# Fitting a two-helix minibinder to RecQ

The surface this binder covers on the ATP-dependent DNA helicase RecQ is mostly helical. It includes a hydrophobic patch rimmed by acidic side chains and a neighboring stretch of helices and loops, also rich in negative charge. The binder has 63 residues, arranged as two helices joined by a loop.

Target sequence: MNVPPFVIFQDPSLEAMATIYPITPDELQNIPGVGAGKAKRYGNEFIALIKKHVEENEIERPEDLRVRTVANKSKVKVSIIQRIDRKVALEEIALTNGLEFTELLDEIEAIVYSGTRINIDYFLKDVMDEDHIEEIYSYFKESETDNLEIAVDELGGDYTEEEIRLIRIKFLSEMAN

Starting binder: SNKKKKLRFVKLLYRQESNKSKLIFKVLEKTGSIGEGSKSQIRLYKKSEKKVEKLKKKIKKLQ

Backbone model:
Amino acid sequence: MNVPPFVIFQDPSLEAMATIYPITPDELQNIPGVGAGKAKRYGNEFIALIKKHVEENEIERPEDLRVRTVANKSKVKVSIIQRIDRKVALEEIALTNGLEFTELLDEIEAIVYSGTRINIDYFLKDVMDEDHIEEIYSYFKESETDNLEIAVDELGGDYTEEEIRLIRIKFLSEMAN
Amino acid sequence: SNKKKKLRFVKLLYRQESNKSKLIFKVLEKTGSIGEGSKSQIRLYKKSEKKVEKLKKKIKKLQ
Repeated sequence: MNVPPFVIFQDPSLEAMATIYPITPDELQNIPGVGAGKAKRYGNEFIALIKKHVEENEIERPEDLRVRTVANKSKVKVSIIQRIDRKVALEEIALTNGLEFTELLDEIEAIVYSGTRINIDYFLKDVMDEDHIEEIYSYFKESETDNLEIAVDELGGDYTEEEIRLIRIKFLSEMAN
Repeated sequence: SNKKKKLRFVKLLYRQESNKSKLIFKVLEKTGSIGEGSKSQIRLYKKSEKKVEKLKKKIKKLQ
């Protein structure tokens, strides 16, 4: 490549590519900041690179696992709610809906922001110590912001971003609904 | 057991972030960004690698 790096892909595009793993031109064009022009000019080389990466690491792409229907997005949110009500582990819910775990959290947040109460306590108790749940919850109770990056900085290095994000979901569901 | 479930969950996060980090590096390498690339893109890679190391340590603690 003889093109300056900042011309090809911006940071949001790079991050989305490393989450979604586009391996077709249509998938690549759906990446934020990648349009038809960039996809035509550079796409074949990056699609090949991503395909090889997916194959070498045996990555199960969410897109390969999804069932596509006309009402797909509406059906996914209902499926998530029903499975949470039945206390299915969140990583299993993500897998059965063809979602990366981060994408599942996006969907759950959308459900909570739309005003639907959800209860993930069964999962939190399975994957986190109770005192850690209480510490993160207390942070959100006292905080003037629900910003994730600020929370990660304030709570320190013992918690993963996903753990903090899960407790924020709990807090928002309980306090906003 | 809760320890077994916690380990399975953290291993999932580790695998996903490790695969993300490897792809970011390969794309930066392809675009020629690694040596003299954008500071923001190098920071993105380093942030992902820091998260990988944090997850690796958490796995060791749970084993």

All structures and binding outcomes here are computed predictions, with no laboratory measurement behind them. Each variant is made from the parent sequence, meaning the best design so far, and edits always refer to binder positions.

## The hydrophobic patch and its surroundings

Problem: What does F9N/S40K, one edit in each helix, do?

Solution: Predicted binding is about the same, and the parent sequence stays. Binder Phe9 rests against target Phe101, Phe123 and Val127, while binder Ser40 hydrogen-bonds to target Asp11. Neither replacement finds a lasting partner, and the contacts do not explain why these losses cost so little.

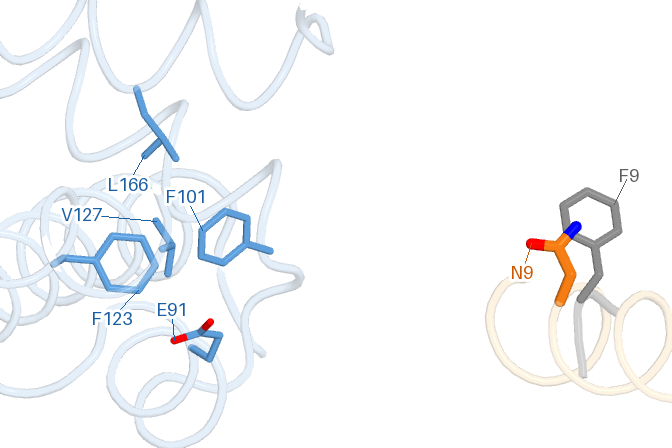
F9N near target Phe101, Phe123 and Val127, with the old side chain gray, the new one orange and target residues blue. In every panel, a dashed line is a polar contact in that particular model; the discussion ignores those that don't recur across predictions.

Problem: How does the charge reversal K30E in helix 1 fare?

Solution: This variant is less likely to bind, by the model. Binder Lys30 lies against target Glu45, Phe46 and Leu49. The glutamate version cannot be placed reliably, so repulsion from target Glu45 is only an inference.

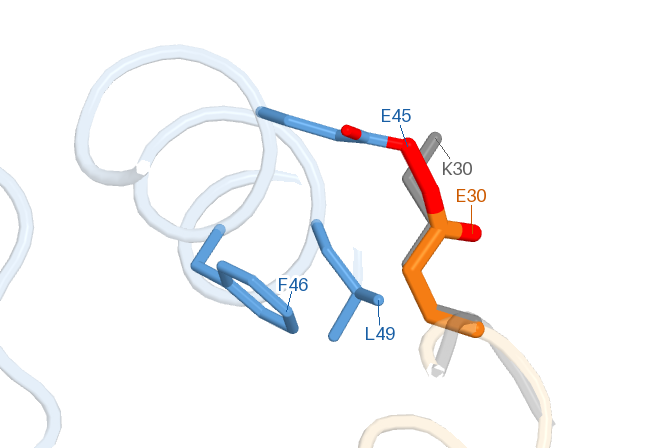
K30E with target Glu45, Phe46 and Leu49.

Problem: What follows from V27R/T31V, late in helix 1?

Solution: The model rates binding as far less likely and settles on no clear arrangement. Binder Val27 touches target Leu14 and Phe46, and binder Thr31 touches target Ile8 and Phe46. Burying a charged arginine there is plausibly costly, though neither edit is tested alone.

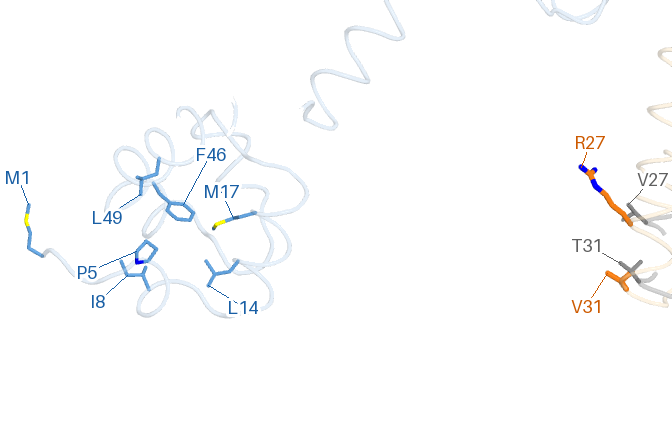
V27R/T31V with target Ile8, Leu14, Met17 and Phe46.

Problem: What about L44R in helix 2?

Solution: Binding becomes less likely in the model. Binder Leu44 leans on target Leu14 and Glu15. Arginine could in principle pair with nearby acids, but the variant has no dependable bound structure to show what it does.

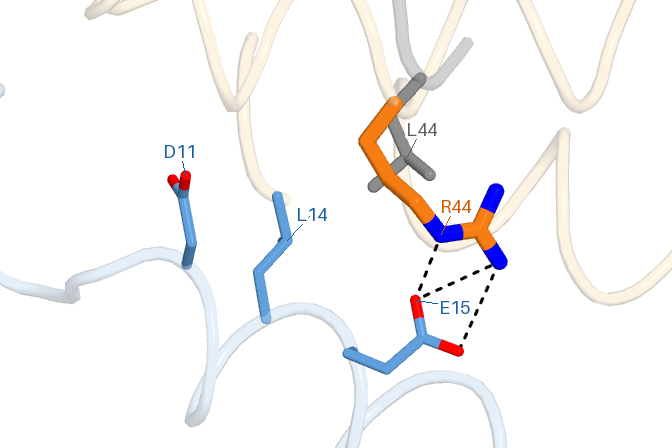
L44R beside target Asp11, Leu14 and Glu15.

Problem: How does helix 1 respond to L23F?

Solution: By the model, the variant is less likely to bind. Binder Leu23 nestles among target Ala18, Tyr21, Ile50 and His53. A rigid ring may fit this pocket poorly, although the variant's placement is too uncertain to confirm that.

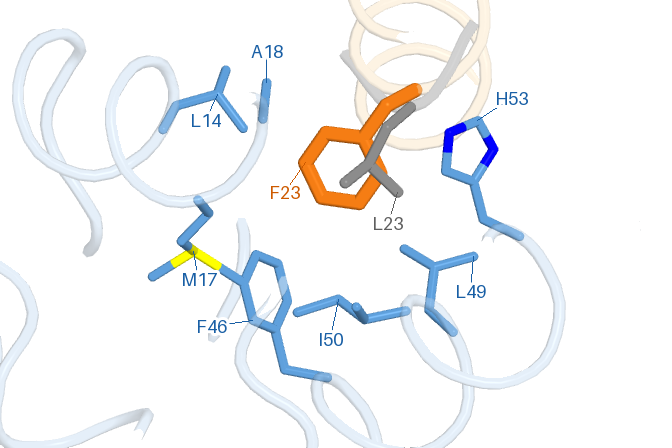
L23F among target Ala18, Leu49, Ile50 and His53.

Problem: What do the helix 1 edits R8H/V27I do together?

Solution: They are predicted to tighten binding, and both enter the parent sequence. Binder His8 settles against target Glu91, which arginine only grazes. Binder Ile27 keeps valine's contacts with target Leu14 and Phe46 and also reaches Met17. Its extra carbon may fill hydrophobic space, but either edit could be responsible.

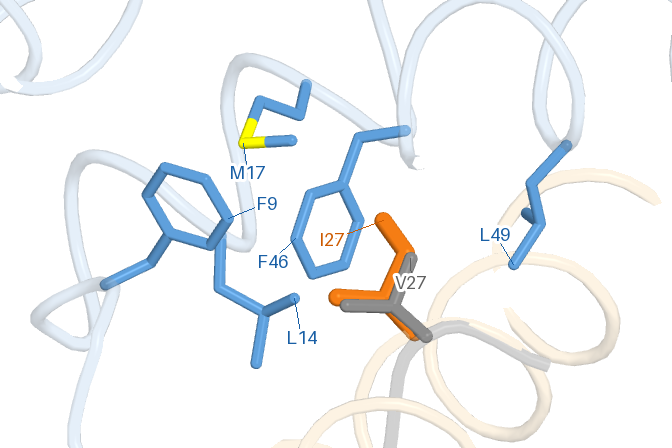
V27I with target Leu14, Met17 and Phe46.

Problem: Does S33A in the connecting loop matter?

Solution: The variant is predicted to bind more tightly and is carried forward. In the current parent sequence, binder Ser33 has no consistent contact, whereas Ala33 sits against target Pro5. A methyl group probably suits that nonpolar ring better than a hydroxyl does.

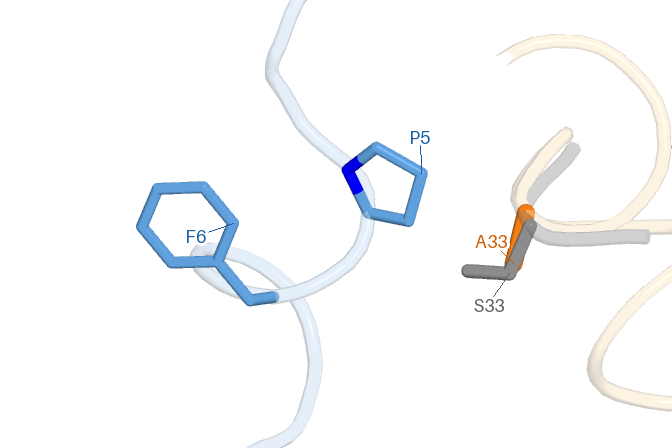
S33A next to target Pro5 and Phe6.

## Polar contacts along both helices

Problem: What is the effect of K5A/R15K in helix 1?

Solution: Predicted binding is much weaker. Binder Ala5 still touches target Asp126 but cannot form lysine's salt bridge. Binder Lys15 loses arginine's hydrogen bond to the backbone of target Glu58 and only brushes Asn57. This variant cannot separate the two losses.

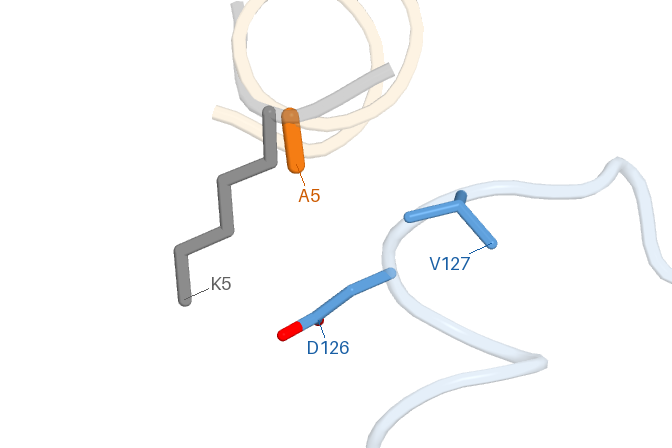
K5A with target Asp126 and Val127.

Problem: What does R15K do alone?

Solution: Modelled binding hardly changes, so the parent sequence keeps arginine. The bond to the backbone of target Glu58 disappears again and seems dispensable. That points to K5A, alone or in combination, as the source of the previous drop.

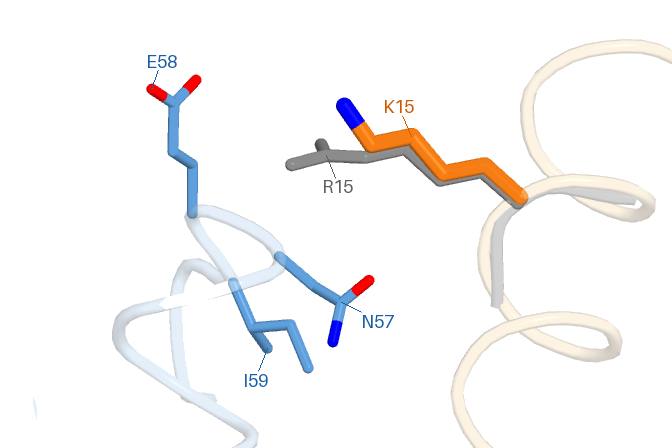
R15K near target Asn57, Glu58 and Ile59.

Problem: How does Q41E in helix 2 turn out?

Solution: It is predicted to bind more weakly. Binder Gln41 hydrogen-bonds to target Asp11 and the backbone of target Phe9. Glutamate stays against target Leu14 but loses both bonds, probably because it lacks the amide's hydrogen donor and brings negative charge near an acid. A new salt bridge from binder Lys47 to target Glu149 does not compensate.

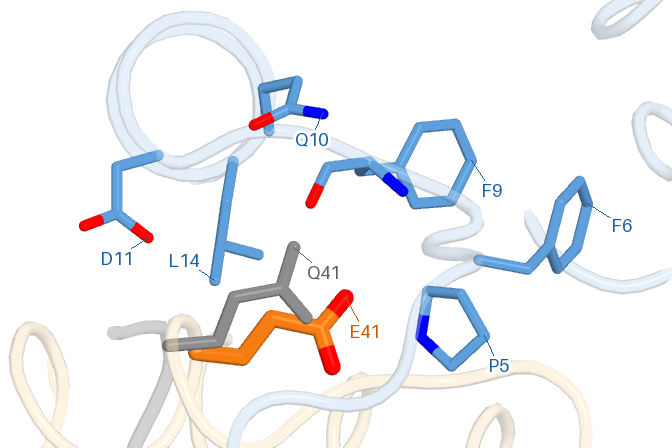
Q41E with target Phe9, Asp11 and Leu14.

Problem: What happens when K6Q removes a charge early in helix 1?

Solution: Expected binding stays level, and the edit is not kept. Binder Gln6 retains lysine's packing against target Val127 and Met128, and the salt bridge to target Asp129 becomes a hydrogen bond. A neutral polar group appears sufficient here.

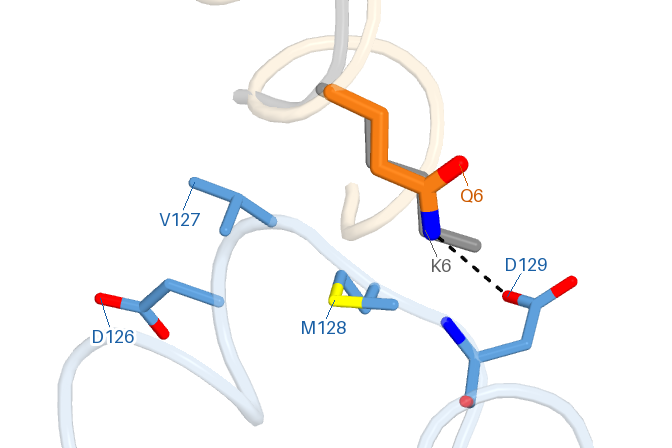
K6Q beside target Val127, Met128 and Asp129.

Problem: What comes of enlarging a side chain in each helix with N19Q/L44Y?

Solution: Much weaker binding is predicted. Binder Gln19 keeps a backbone hydrogen bond with target His53 and contact with Ile59, adding Asn57. Binder Tyr44 leaves target Leu14 for Asp11 and hydrogen-bonds to Glu15. Meanwhile, binder Ser40 loses its bond to target Asp11, and binder Lys20 stops packing against target Glu15. The tyrosine may crowd its neighbors, but its effect is not isolated.

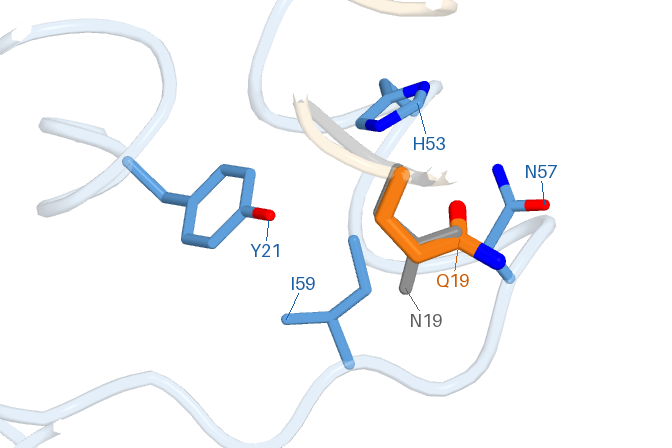
N19Q with target His53, Asn57 and Ile59.

## The start of helix 1

Problem: What comes of shrinking two adjacent side chains with F9T/V10A?

Solution: This variant is predicted to bind more tightly and becomes the parent sequence. Binder Thr9 gives up phenylalanine's hydrophobic partners to touch target Ala89 and hydrogen-bond to Glu92. Binder position 10 makes no lasting contact before or after.

The neighbors shift too. Binder His8 bonds to target Glu92, and binder Lys5 moves to the backbone of target Arg86, leaving binder Lys6 to pair with target Asp126. This end of the helix seems to find a more favorable seat, though neither edit can claim the credit alone.

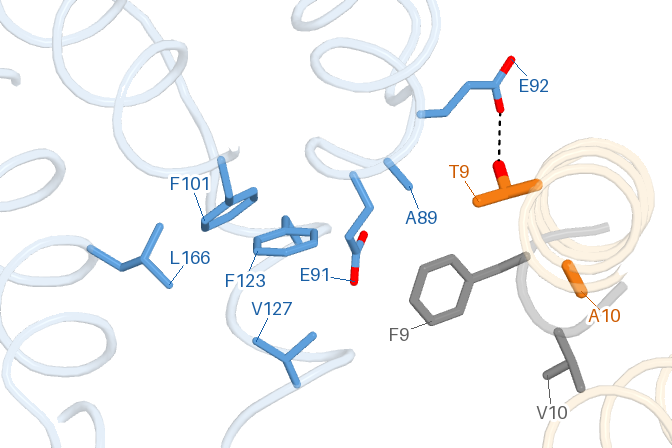
F9T/V10A with target Ala89, Glu92, Phe101 and Phe123.

## Around target Leu14 and His53

Problem: How does Q41H compare with the new parent sequence?

Solution: The two are about equal in predicted binding, so glutamine stays. Binder His41 preserves the bond to the backbone of target Phe9 and the contact with Leu14. It also bonds to target Asp11 and touches Pro5 and Phe6, without evident benefit. Histidine can donate a hydrogen bond, which may be why it substitutes where glutamate does not.

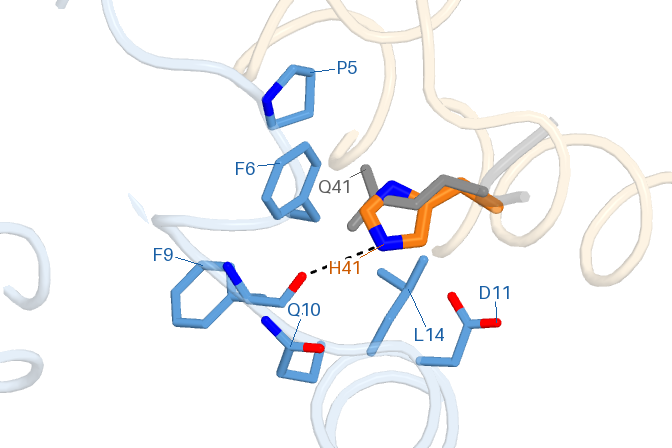
Q41H among target Pro5, Phe6, Phe9, Asp11 and Leu14.

Problem: What does K26Y do in helix 1?

Solution: Computed binding is essentially unchanged, and the edit is left behind. Binder Tyr26 keeps lysine's contact with target Leu49 but loses the hydrogen bond to His53 and the salt bridge to Glu56. Binder Lys22 now touches target His53, perhaps offsetting the loss.

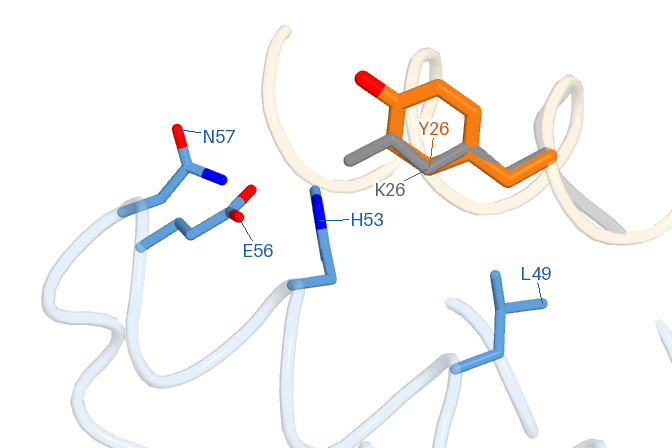
K26Y with target Leu49, His53 and Glu56.

Problem: How does S40Y/Q41L in helix 2 fare?

Solution: The pair is predicted to weaken binding sharply. Binder Tyr40 trades serine's hydrogen bond to target Asp11 for one to Glu15, while binder Lys20 loses its salt bridge to that glutamate. Binder Leu41 still touches target Leu14, but its side chain cannot bond to the backbone of target Phe9. Either disruption could contribute.

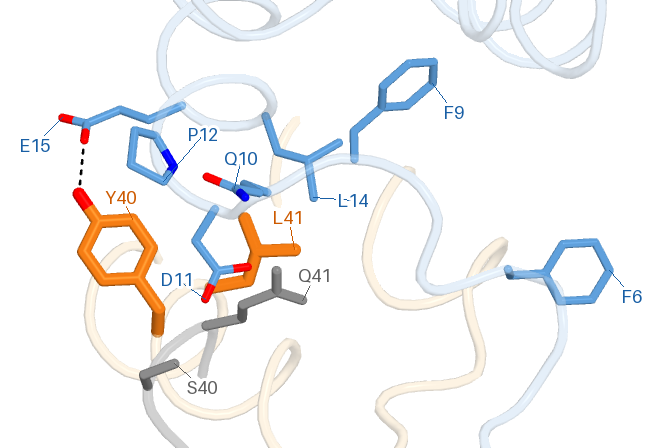
S40Y/Q41L with target Phe9, Asp11, Leu14 and Glu15.

Problem: What about L23M in helix 1?

Solution: Predicted binding holds steady, and leucine remains. Binder Met23 meets the same target residues, Ala18, Tyr21, Ile50 and His53, plus Leu49. Its flexible chain presumably adapts to the pocket more readily than phenylalanine's ring.

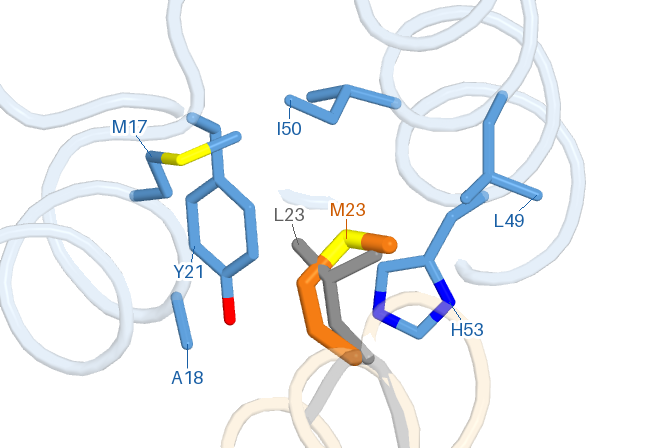
L23M among target Ala18, Tyr21, Leu49, Ile50 and His53.

Problem: What results from Q16H/L28K, both in helix 1?

Solution: The model expects weaker binding. Binder His16 rests on target Leu95 as glutamine does, but binder Lys28 scarcely reaches target Leu14, which leucine contacts well. Lost hydrophobic packing is a reasonable explanation, though the histidine may also matter.

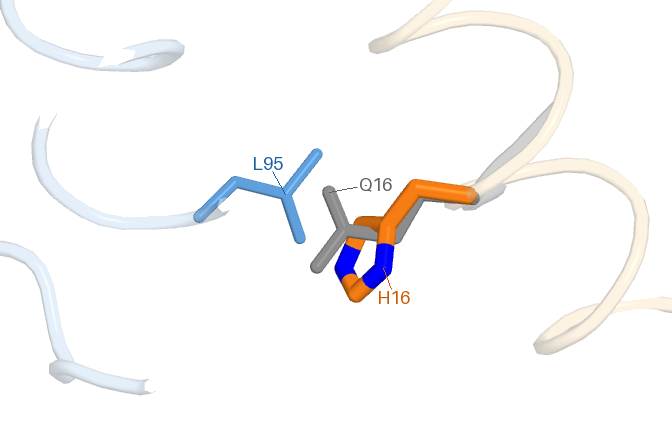
Q16H beside target Leu95.

Problem: What does L28M do?

Solution: It is predicted to bind more tightly and is kept. Binder Met28 lies against target Leu14, as leucine does, while binder Leu44 shifts from target Leu14 and Glu15 to Asp11. A flexible nonpolar chain may fit more comfortably, but the contacts do not clearly explain the gain.

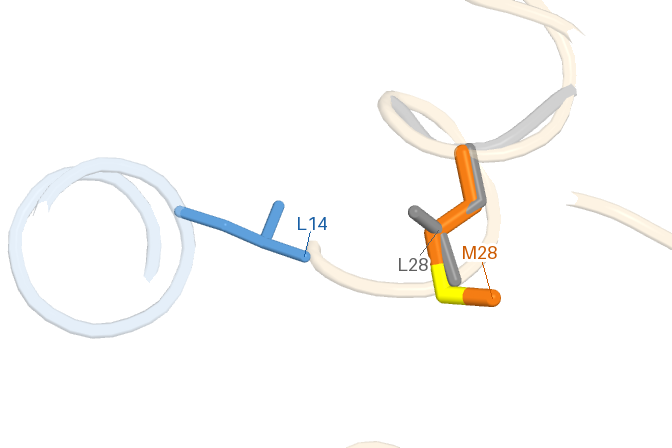
L28M beside target Leu14.

## The whole interface

The best design carries R8H/F9T/V10A/V27I/L28M/S33A. By the model, it is far more likely to bind than the starting binder, and its interface is predicted with confidence.

Final binder: SNKKKKLHTAKLLYRQESNKSKLIFKIMEKTGAIGEGSKSQIRLYKKSEKKVEKLKKKIKKLQ

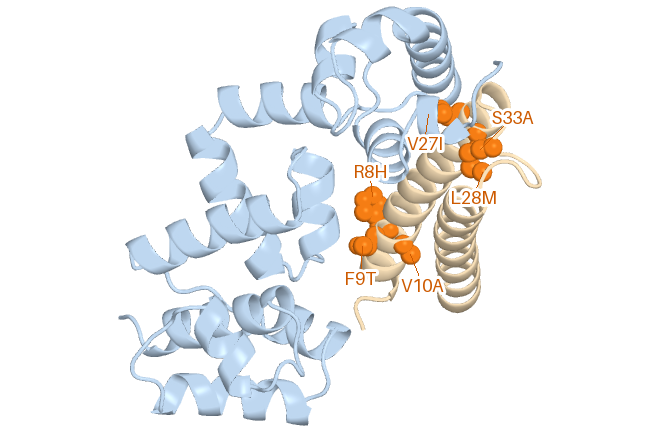
The final complex, with the target pale blue, the binder pale orange and side chains that differ from the start as orange spheres.

The predictions favor a nonpolar center facing target Leu14, Met17, Ala18 and Phe46. On the binder, that means leucine or methionine at 23, isoleucine at 27 (tested together with His8) and methionine at 28, with alanine at 33 against target Pro5.

Around that center, they favor binder Lys30 beside target Glu45 and a hydrogen donor, glutamine or histidine, at binder position 41 for the backbone of target Phe9. Early in helix 1, the preferred binder combination is Lys5, His8, Thr9 and Ala10, which engages target Arg86, Ala89 and Glu92. Binder positions 6, 15 and 26 tolerate the single edits tried.

The predictions argue against phenylalanine at binder position 23, glutamate at 30 or 41, and arginine at 44. Paired edits also suggest, less directly, avoiding alanine at 5, positive charge at 27 or 28, and bulky tyrosine at 40 or 44.